# Side-chain swaps in a minibinder against an ELKS family protein

The target is ELKS/Rab6-interacting/CAST family member 1-like, from Euteleostomi, and the sequence here may be just one domain of it.

Target sequence: MSVIALTAAVDQADAALTFQHILRCEIGPSSSSAHQALTNYQIIQPLLELDQNRSKLKLYIGHLTALCHDRDPLILRGLTPPASYNLDDDQAAWENELQKMTQEQLQDELEKGERDNAELQEFANAILQQIADHCPDILEQVVNALEESS

The site is mostly helical, comprising the target's Lys56, Leu57 and Tyr60 and much of the stretch from Gln121 to Glu147, followed by Ser149 and Ser150 in a loop. The binder has 67 residues and meets this surface with two helices.

Starting binder: SSEEQQELIQEFLQLIFALREAQEALRRSGGGRSRRRLRRRIRALRRQLRRAVRRLMRVVRRRRRRQ

Structure prediction before any mutation:
């Protein structure tokens, strides 16, 4: 678990506890609907964070692959992008579908999001390993490009 | 490749994400003290990135000489 993911989990726990308190106060003695709503909220927030991180990873992978392609397209010949890299996402549609999902469906989405992020991190790491092994001068170009973007 | 190279690449990737997050926070920042704090953070991350690249390049050059 990265420092970013741990920080987000702590913030979400505080928000979830506040939301739970409001539901108990407003909905009354039946807690079944309130408990399910709180549980769904606790899963949806990490999903949104995972999706943001996935999008950041995809953008960074795209930058790395462009640098490799400009220098020597054969650097990446042995690497296969994971399926999650090639997804064309409509984030608004996906977020709307999350609101319709059952708790079981939301949990399946969370597990998929975690796998997709891990696959993308492994892919970014593999690209950097190929750069280091075959065209290490590109690493300095990566740092220079990041400095210019601010 | 060596365990040292793998560790350095992982550190490099984490620094890039930290920098991108700080830059995004700066774009969202309204002004004042929080912007100055974010600029200092960004400068520190850039220094760390340059050091990480230099360390990685030393490992890479060492490995190429042995091959």
């Amino acid at each position: 678990m990265s420092v970013i993911a741990l920080t987000a989990a702590v913030d979400q726990a505080d928000a979830a506890l506040t939301f739970q308190h409001i539901l108990r106060c407003e909905i009354g003695p039946s807690s079944s609907s309130a408990h399910q709503a709180l549980t769904n909220y606790q899963i949806i927030q990490p999903l949104l964070e995972l999706d943001q991180n996935r999008s950041k990873l995809k953008l960074y992978i795209g930058h790395l692959t462009a640098l490799c392609h400009d220098r020597d397209p054969l650097i990446l010949r042995g690497l296969t992008p994971p399926a999650s890299y090639n997804l064309d996402d409509d984030q608004a549609a996906w977020e709307n579908e999350l609101q319709k999902m059952t708790q079981e469906q939301l949990q399946d989405e969370l597990e998929k999001g975690e796998r997709d992020n891990a696959e993308l991190q492994e892919f970014a790491n593999a690209i950097l390993q190929q750069i280091a092994d075959h065209c290490p001068d590109i690493l300095e170009q990566v740092v220079n490009a990041l400095e210019e973007s601010s | 490749s060596s365990e040292e190279q793998q560790e350095l690449i992982q550190e490099f990737l984490q620094l890039i994400f930290a920098l991108r997050e700080a830059q995004e926070a700066l774009r969202r920042s309204g002004g004042g003290r929080s912007r100055r704090r974010l600029r200092r953070r960004i400068r520190a991350l850039r220094r760390q990135l340059r050091r990480a690249v230099r360390r990685l390049m030393r490992v890479v050059r060492r490995r190429r000489r042995r091959q």

All structures and binding changes here are computational predictions, not observations. Each mutant carries one swap in the binder and is compared with the working design, the best so far.

Mutant 1. The model says S1Y weakens the interface with the target. The binder's Ser1 lies in a loop and makes no steady contact. The tyrosine mutant has no reliable pose, so contacts cannot explain the loss.

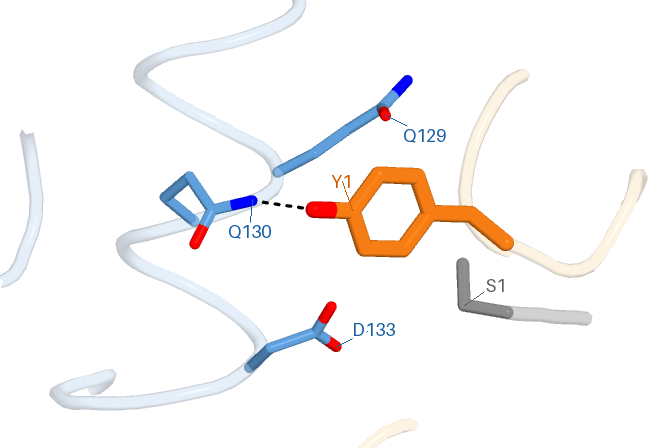
S1Y near Gln129, Gln130 and Asp133, with the old side chain gray, the new one orange and target residues blue. In every panel, a dashed line is a polar contact in that particular model; only those that persist from model to model count as bonds in the text.

Mutant 2. Q23Y is predicted to reduce affinity. Gln23, in the binder's first helix, hydrogen-bonds to the target's Ser149. A bulky ring may suit this spot less than a flexible amide, though the mutant's pose is too uncertain to tell.

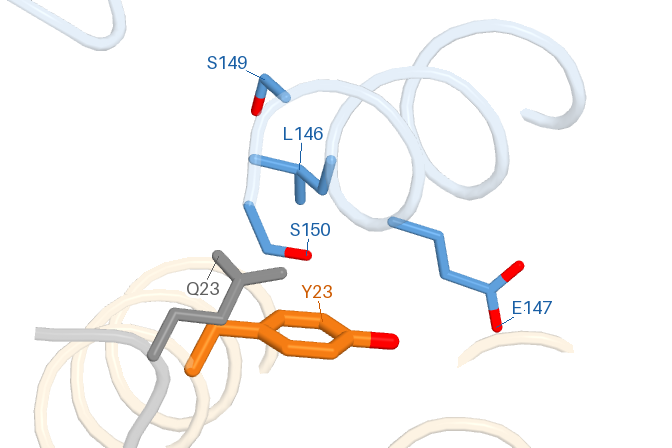
Q23Y with the target's Leu146, Glu147, Ser149 and Ser150.

Mutant 3. Q6L is probably a weaker binder than the working design. Gln6, in the first helix, only grazes the target's Gln129. Leucine offers no hydrogen bonding to that polar neighbor, but without a dependable pose the cause remains open.

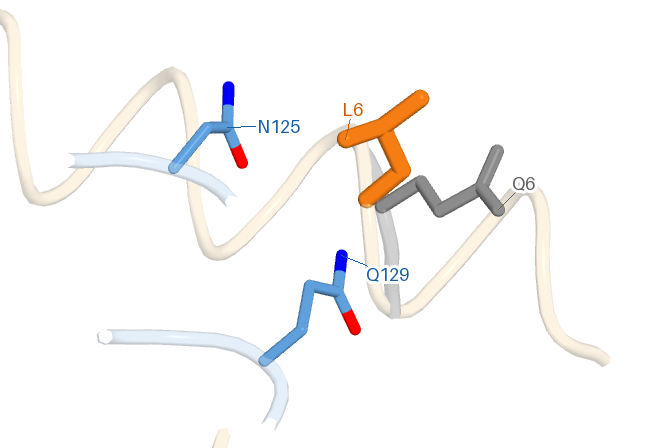
Q6L, overlaid on the earlier design's pose, near the target's Asn125 and Gln129.

Mutant 4. For R63Y, the computed result is weaker binding. Arg63, in the binder's second helix, forms a salt bridge with the target's Asp133. The mutant cannot be placed with confidence, but losing the positive charge is a plausible cause.

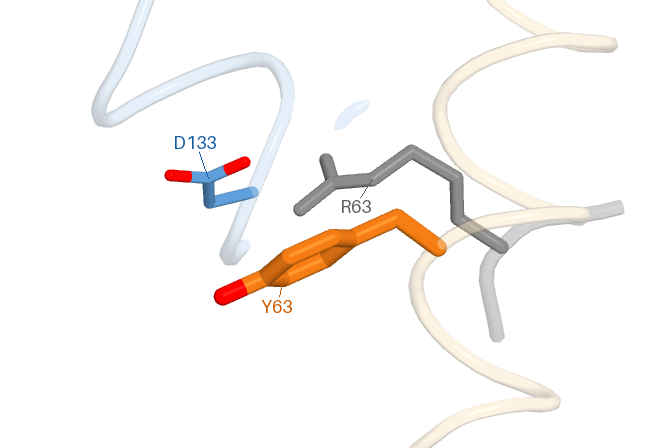
R63Y beside the target's Asp133.

Mutant 5. There is reason to expect that R50H leaves binding about the same. Arg50, in the second helix, forms a salt bridge with the target's Glu147. Histidine hydrogen-bonds to that glutamate and packs against it and Val143. This may compensate, even though the binder's Gln23 loses Ser149 and its Val53 loses Val143. The starting binder remains the working design.

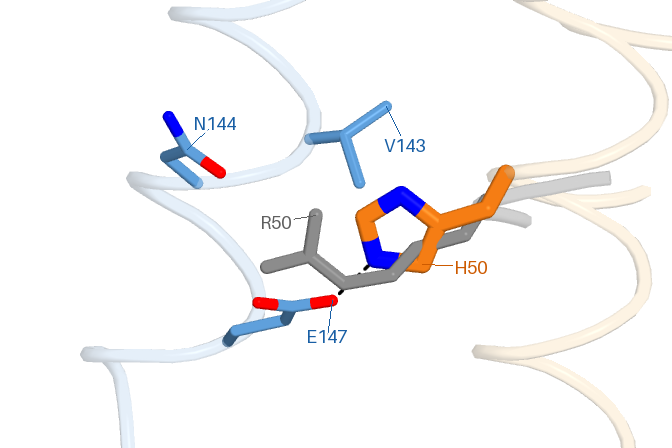
R50H with the target's Val143, Asn144 and Glu147.

Mutant 6. The model says F17M strengthens the interface. Phe17, in the first helix, rests against the target's Leu57, while methionine reaches both Leu57 and Lys56. A flexible nonpolar chain may follow this surface better than a rigid ring. The gain comes despite the binder's Gln23 losing its hydrogen bond to Ser149, and F17M is carried forward.

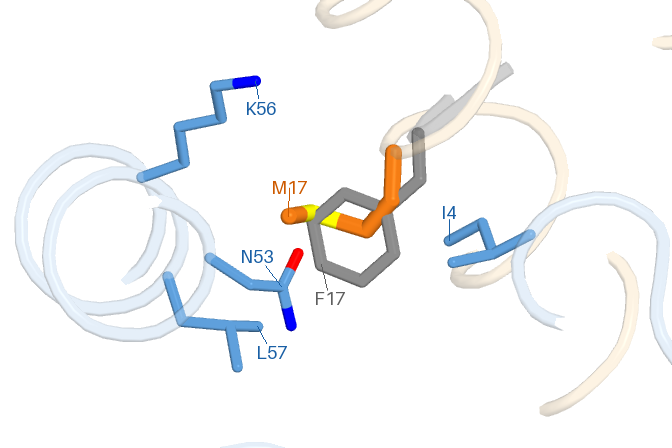
F17M with the target's Ile4, Asn53, Lys56 and Leu57.

Mutant 7. R46K is predicted to enhance affinity. Arg46, in the second helix, packs against the target's Glu147 and hydrogen-bonds to Ser150. Lysine keeps the packing and bonds instead to the backbone of Glu147 and Ser149, where its compact charged tip may fit better. Elsewhere, the binder's Gln23 regains Ser149, Leu49 gains Leu146 and Arg50 gains Val143, while Arg20 loses Leu146. The working design now carries F17M and R46K.

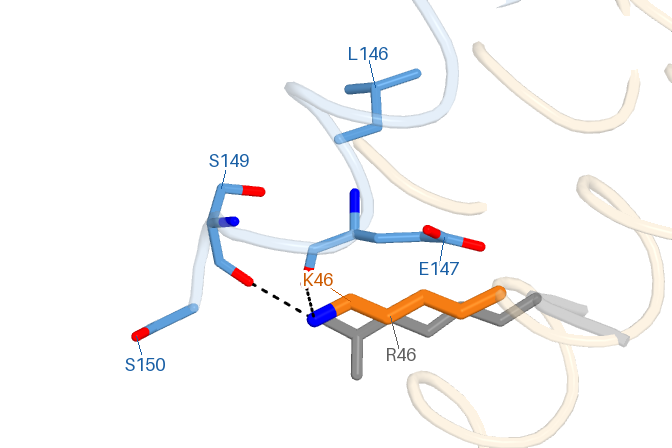
R46K with the target's Leu146, Glu147, Ser149 and Ser150.

Mutant 8. R50H, on this new background, is probably a much weaker binder. Arg50 now packs against the target's Val143 and hydrogen-bonds to Asn144 as well as pairing with Glu147, whereas histidine hardly reaches Glu147. The binder's Lys46 trades Ser149 for Ser150, Gln23 loses Ser149, and Leu19 loses Leu146. Unlike in mutant 5, histidine offers no substitute hydrogen bond, and arginine has more to lose. A swap's effect can depend on the surrounding sequence.

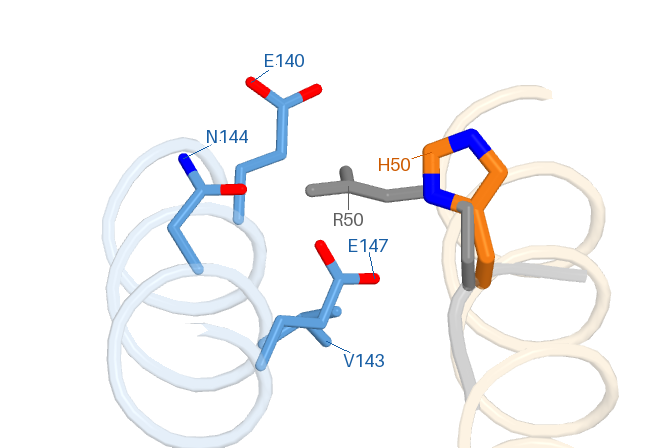
R50H with the target's Glu140, Val143, Asn144 and Glu147.

Mutant 9. For Q10M, computed binding is essentially unaltered. Glutamine and methionine at this first-helix position both just brush the target's Asn125, which may explain the tolerance. The binder's Leu19 loses Leu146 at no evident cost, and Gln10 stays.

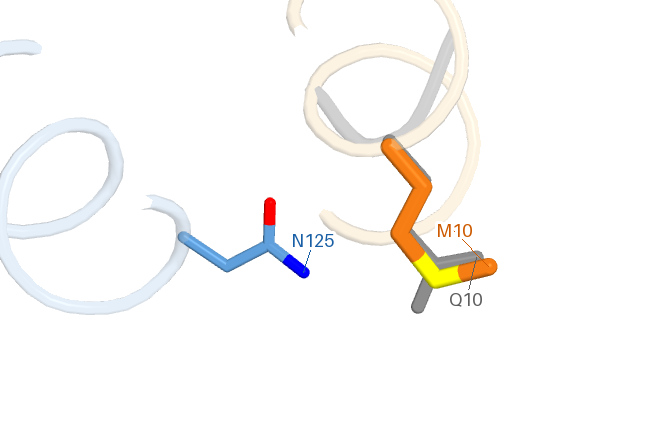
Q10M beside the target's Asn125.

Mutant 10. F12V is expected to make binding much weaker. Phe12, in the first helix, lies against the target's Leu128 and Val143. Valine is presumably too small to span this hydrophobic patch, although the mutant gives no trustworthy pose to confirm it.

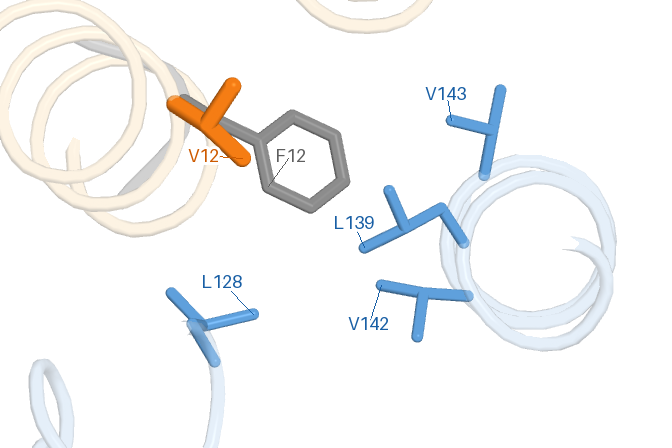
F12V with the target's Leu128, Leu139, Val142 and Val143.

Mutant 11. The model says Q23H greatly weakens the interface. Gln23 hydrogen-bonds to the target's Ser149 and packs against Ser150, while histidine holds no steady contact. The binder's Leu13 gains Gln121, but Lys46 loses its backbone hydrogen bonds and Leu49 loses Leu146. Mutant 6 improved without the Gln23–Ser149 bond, so the likelier problem, as with tyrosine, is a ring that fits poorly here.

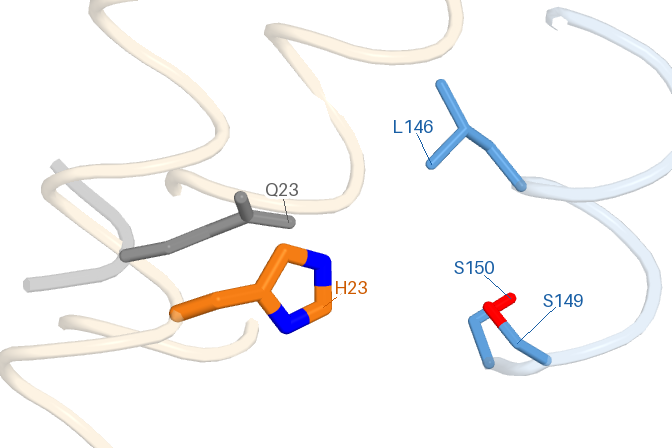
Q23H with the target's Leu146, Ser149 and Ser150.

Mutant 12. R50M is predicted to reduce affinity sharply. Methionine keeps arginine's packing against the target's Val143 and adds Glu140, but gives up the polar links to Asn144 and Glu147. The binder's Lys46 exchanges its backbone bonds for a salt bridge with Glu147, and Gln5 loses its bond to Gln129. New packing by its Ile9 and Arg20 does not rescue the mutant. Position 50 seems to need a polar link to Glu147, which the only tolerated replacement kept.

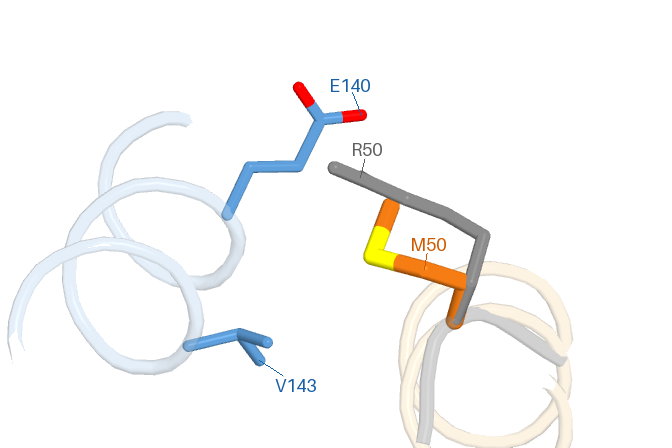
R50M, with the old binder overlaid on the new pose, near the target's Glu140 and Val143.

Mutant 13. L56I is probably a weaker binder than the working design. Both side chains pack against the target's Leu139 from the second helix, so the direct contact does not explain the loss. Isoleucine branches nearer the backbone and may shift the fit: the binder's Leu13 loses Leu128, Leu49 loses Leu146, and Lys46 trades Ser149 for Ser150.

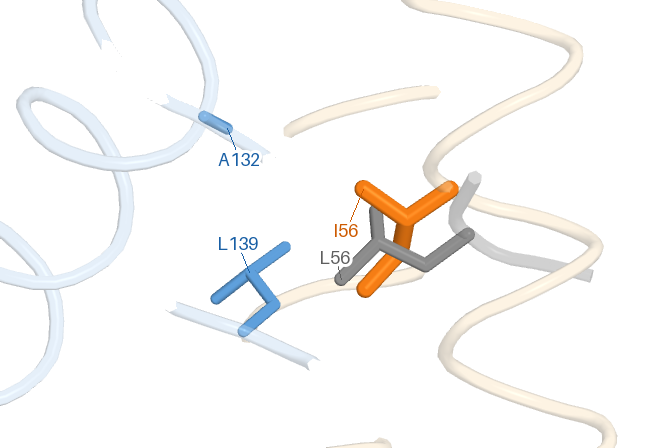
L56I with the target's Ala132 and Leu139.

Mutant 14. For L49V, the computed result is far weaker binding. Leu49, in the second helix, touches the target's Val143 and Leu146, while the shorter valine reaches only Val143. The binder's Arg50 also loses Val143 and Asn144, and Met57 loses Leu139. Leucine's reach appears to help seat this helix.

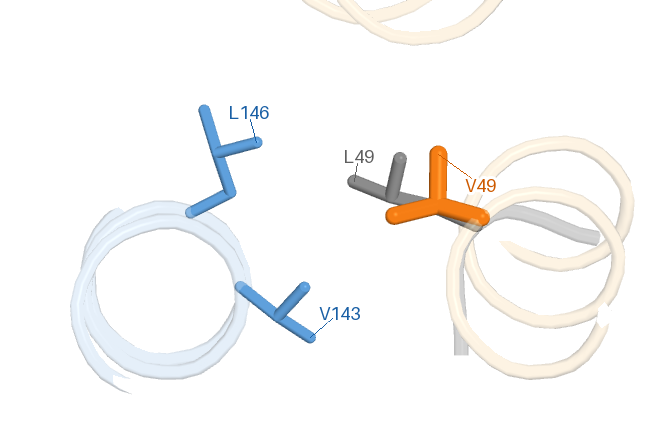
L49V with the target's Val143 and Leu146.

Mutant 15. There is reason to expect that V53L makes binding stronger. Val53, in the second helix, packs against the target's Leu139 and Val143. Leucine keeps both and extends to Glu140, probably filling the space better. The binder's Gln5, Ile9 and Met17 gain packing against Gln129, Asn125 and Tyr60, respectively, though Gln23 loses Ser149 and Ser150, and Arg50 loses Val143. V53L joins the working design.

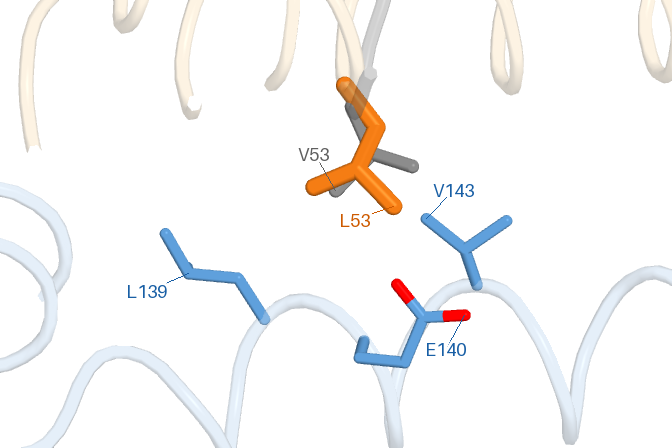
V53L with the target's Leu139, Glu140 and Val143.

Mutant 16. The model says Q5V weakens the interface. Gln5, in the first helix, hydrogen-bonds to the target's Gln129 and Asp133 and packs against Gln129. Valine only skims Gln129, and it likely lacks both the length and the polarity this spot needs.

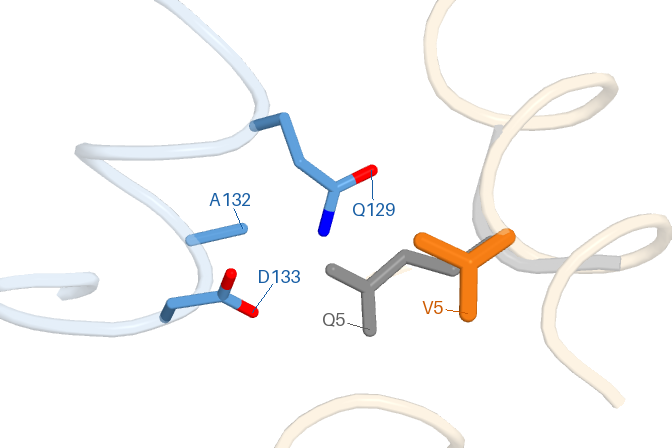
Q5V with the target's Gln129, Ala132 and Asp133.

The best design overall is mutant 15, carrying F17M, R46K and V53L. It is predicted to bind far better than the starting binder, and its modelled interface is confident.

Final binder: SSEEQQELIQEFLQLIMALREAQEALRRSGGGRSRRRLRRRIRALKRQLRRALRRLMRVVRRRRRRQ

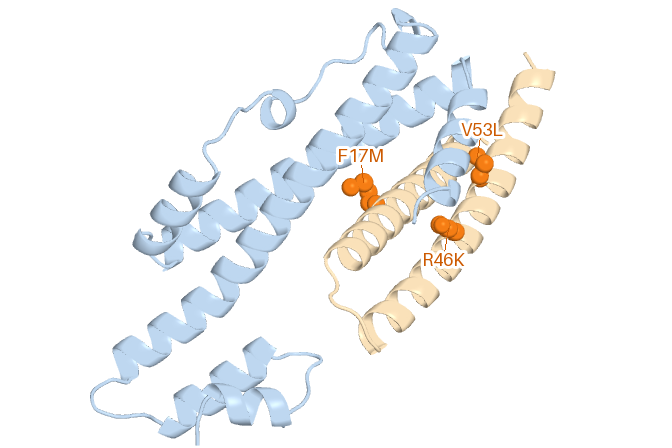
The whole final complex, with the target pale blue, the binder pale orange and side chains that differ from the start as orange spheres.

The predictions favor a well-filled hydrophobic center, with the binder's Phe12, Leu49, Leu53 and Leu56 covering the target's Leu128, Leu139, Val143 and Leu146. Beside them, flexible methionine at binder position 17 suits the target's Lys56, Leu57 and Tyr60. The binder's Ile9, Leu13, Ile16, Leu19, Arg20, Met57, Val60 and Arg64 also make contact but remain untested.

Around that center, the predictions favor long polar side chains on the binder: Gln5 facing Gln129 and Asp133, Gln23 near the Leu146 backbone, and Lys46 bonding to the backbone of Glu147 and Ser149. The target's acidic residues are best met by positive charge, with Arg50 pairing with Glu140 and Glu147, and Arg63 with Asp133. The swaps to avoid are valine at binder positions 12 or 49, isoleucine at 56, rings at 23, and replacements at 5, 50 or 63 that give up polar contacts. Tyrosine at 1 and leucine at 6 are also disfavored, for reasons the contacts leave unclear.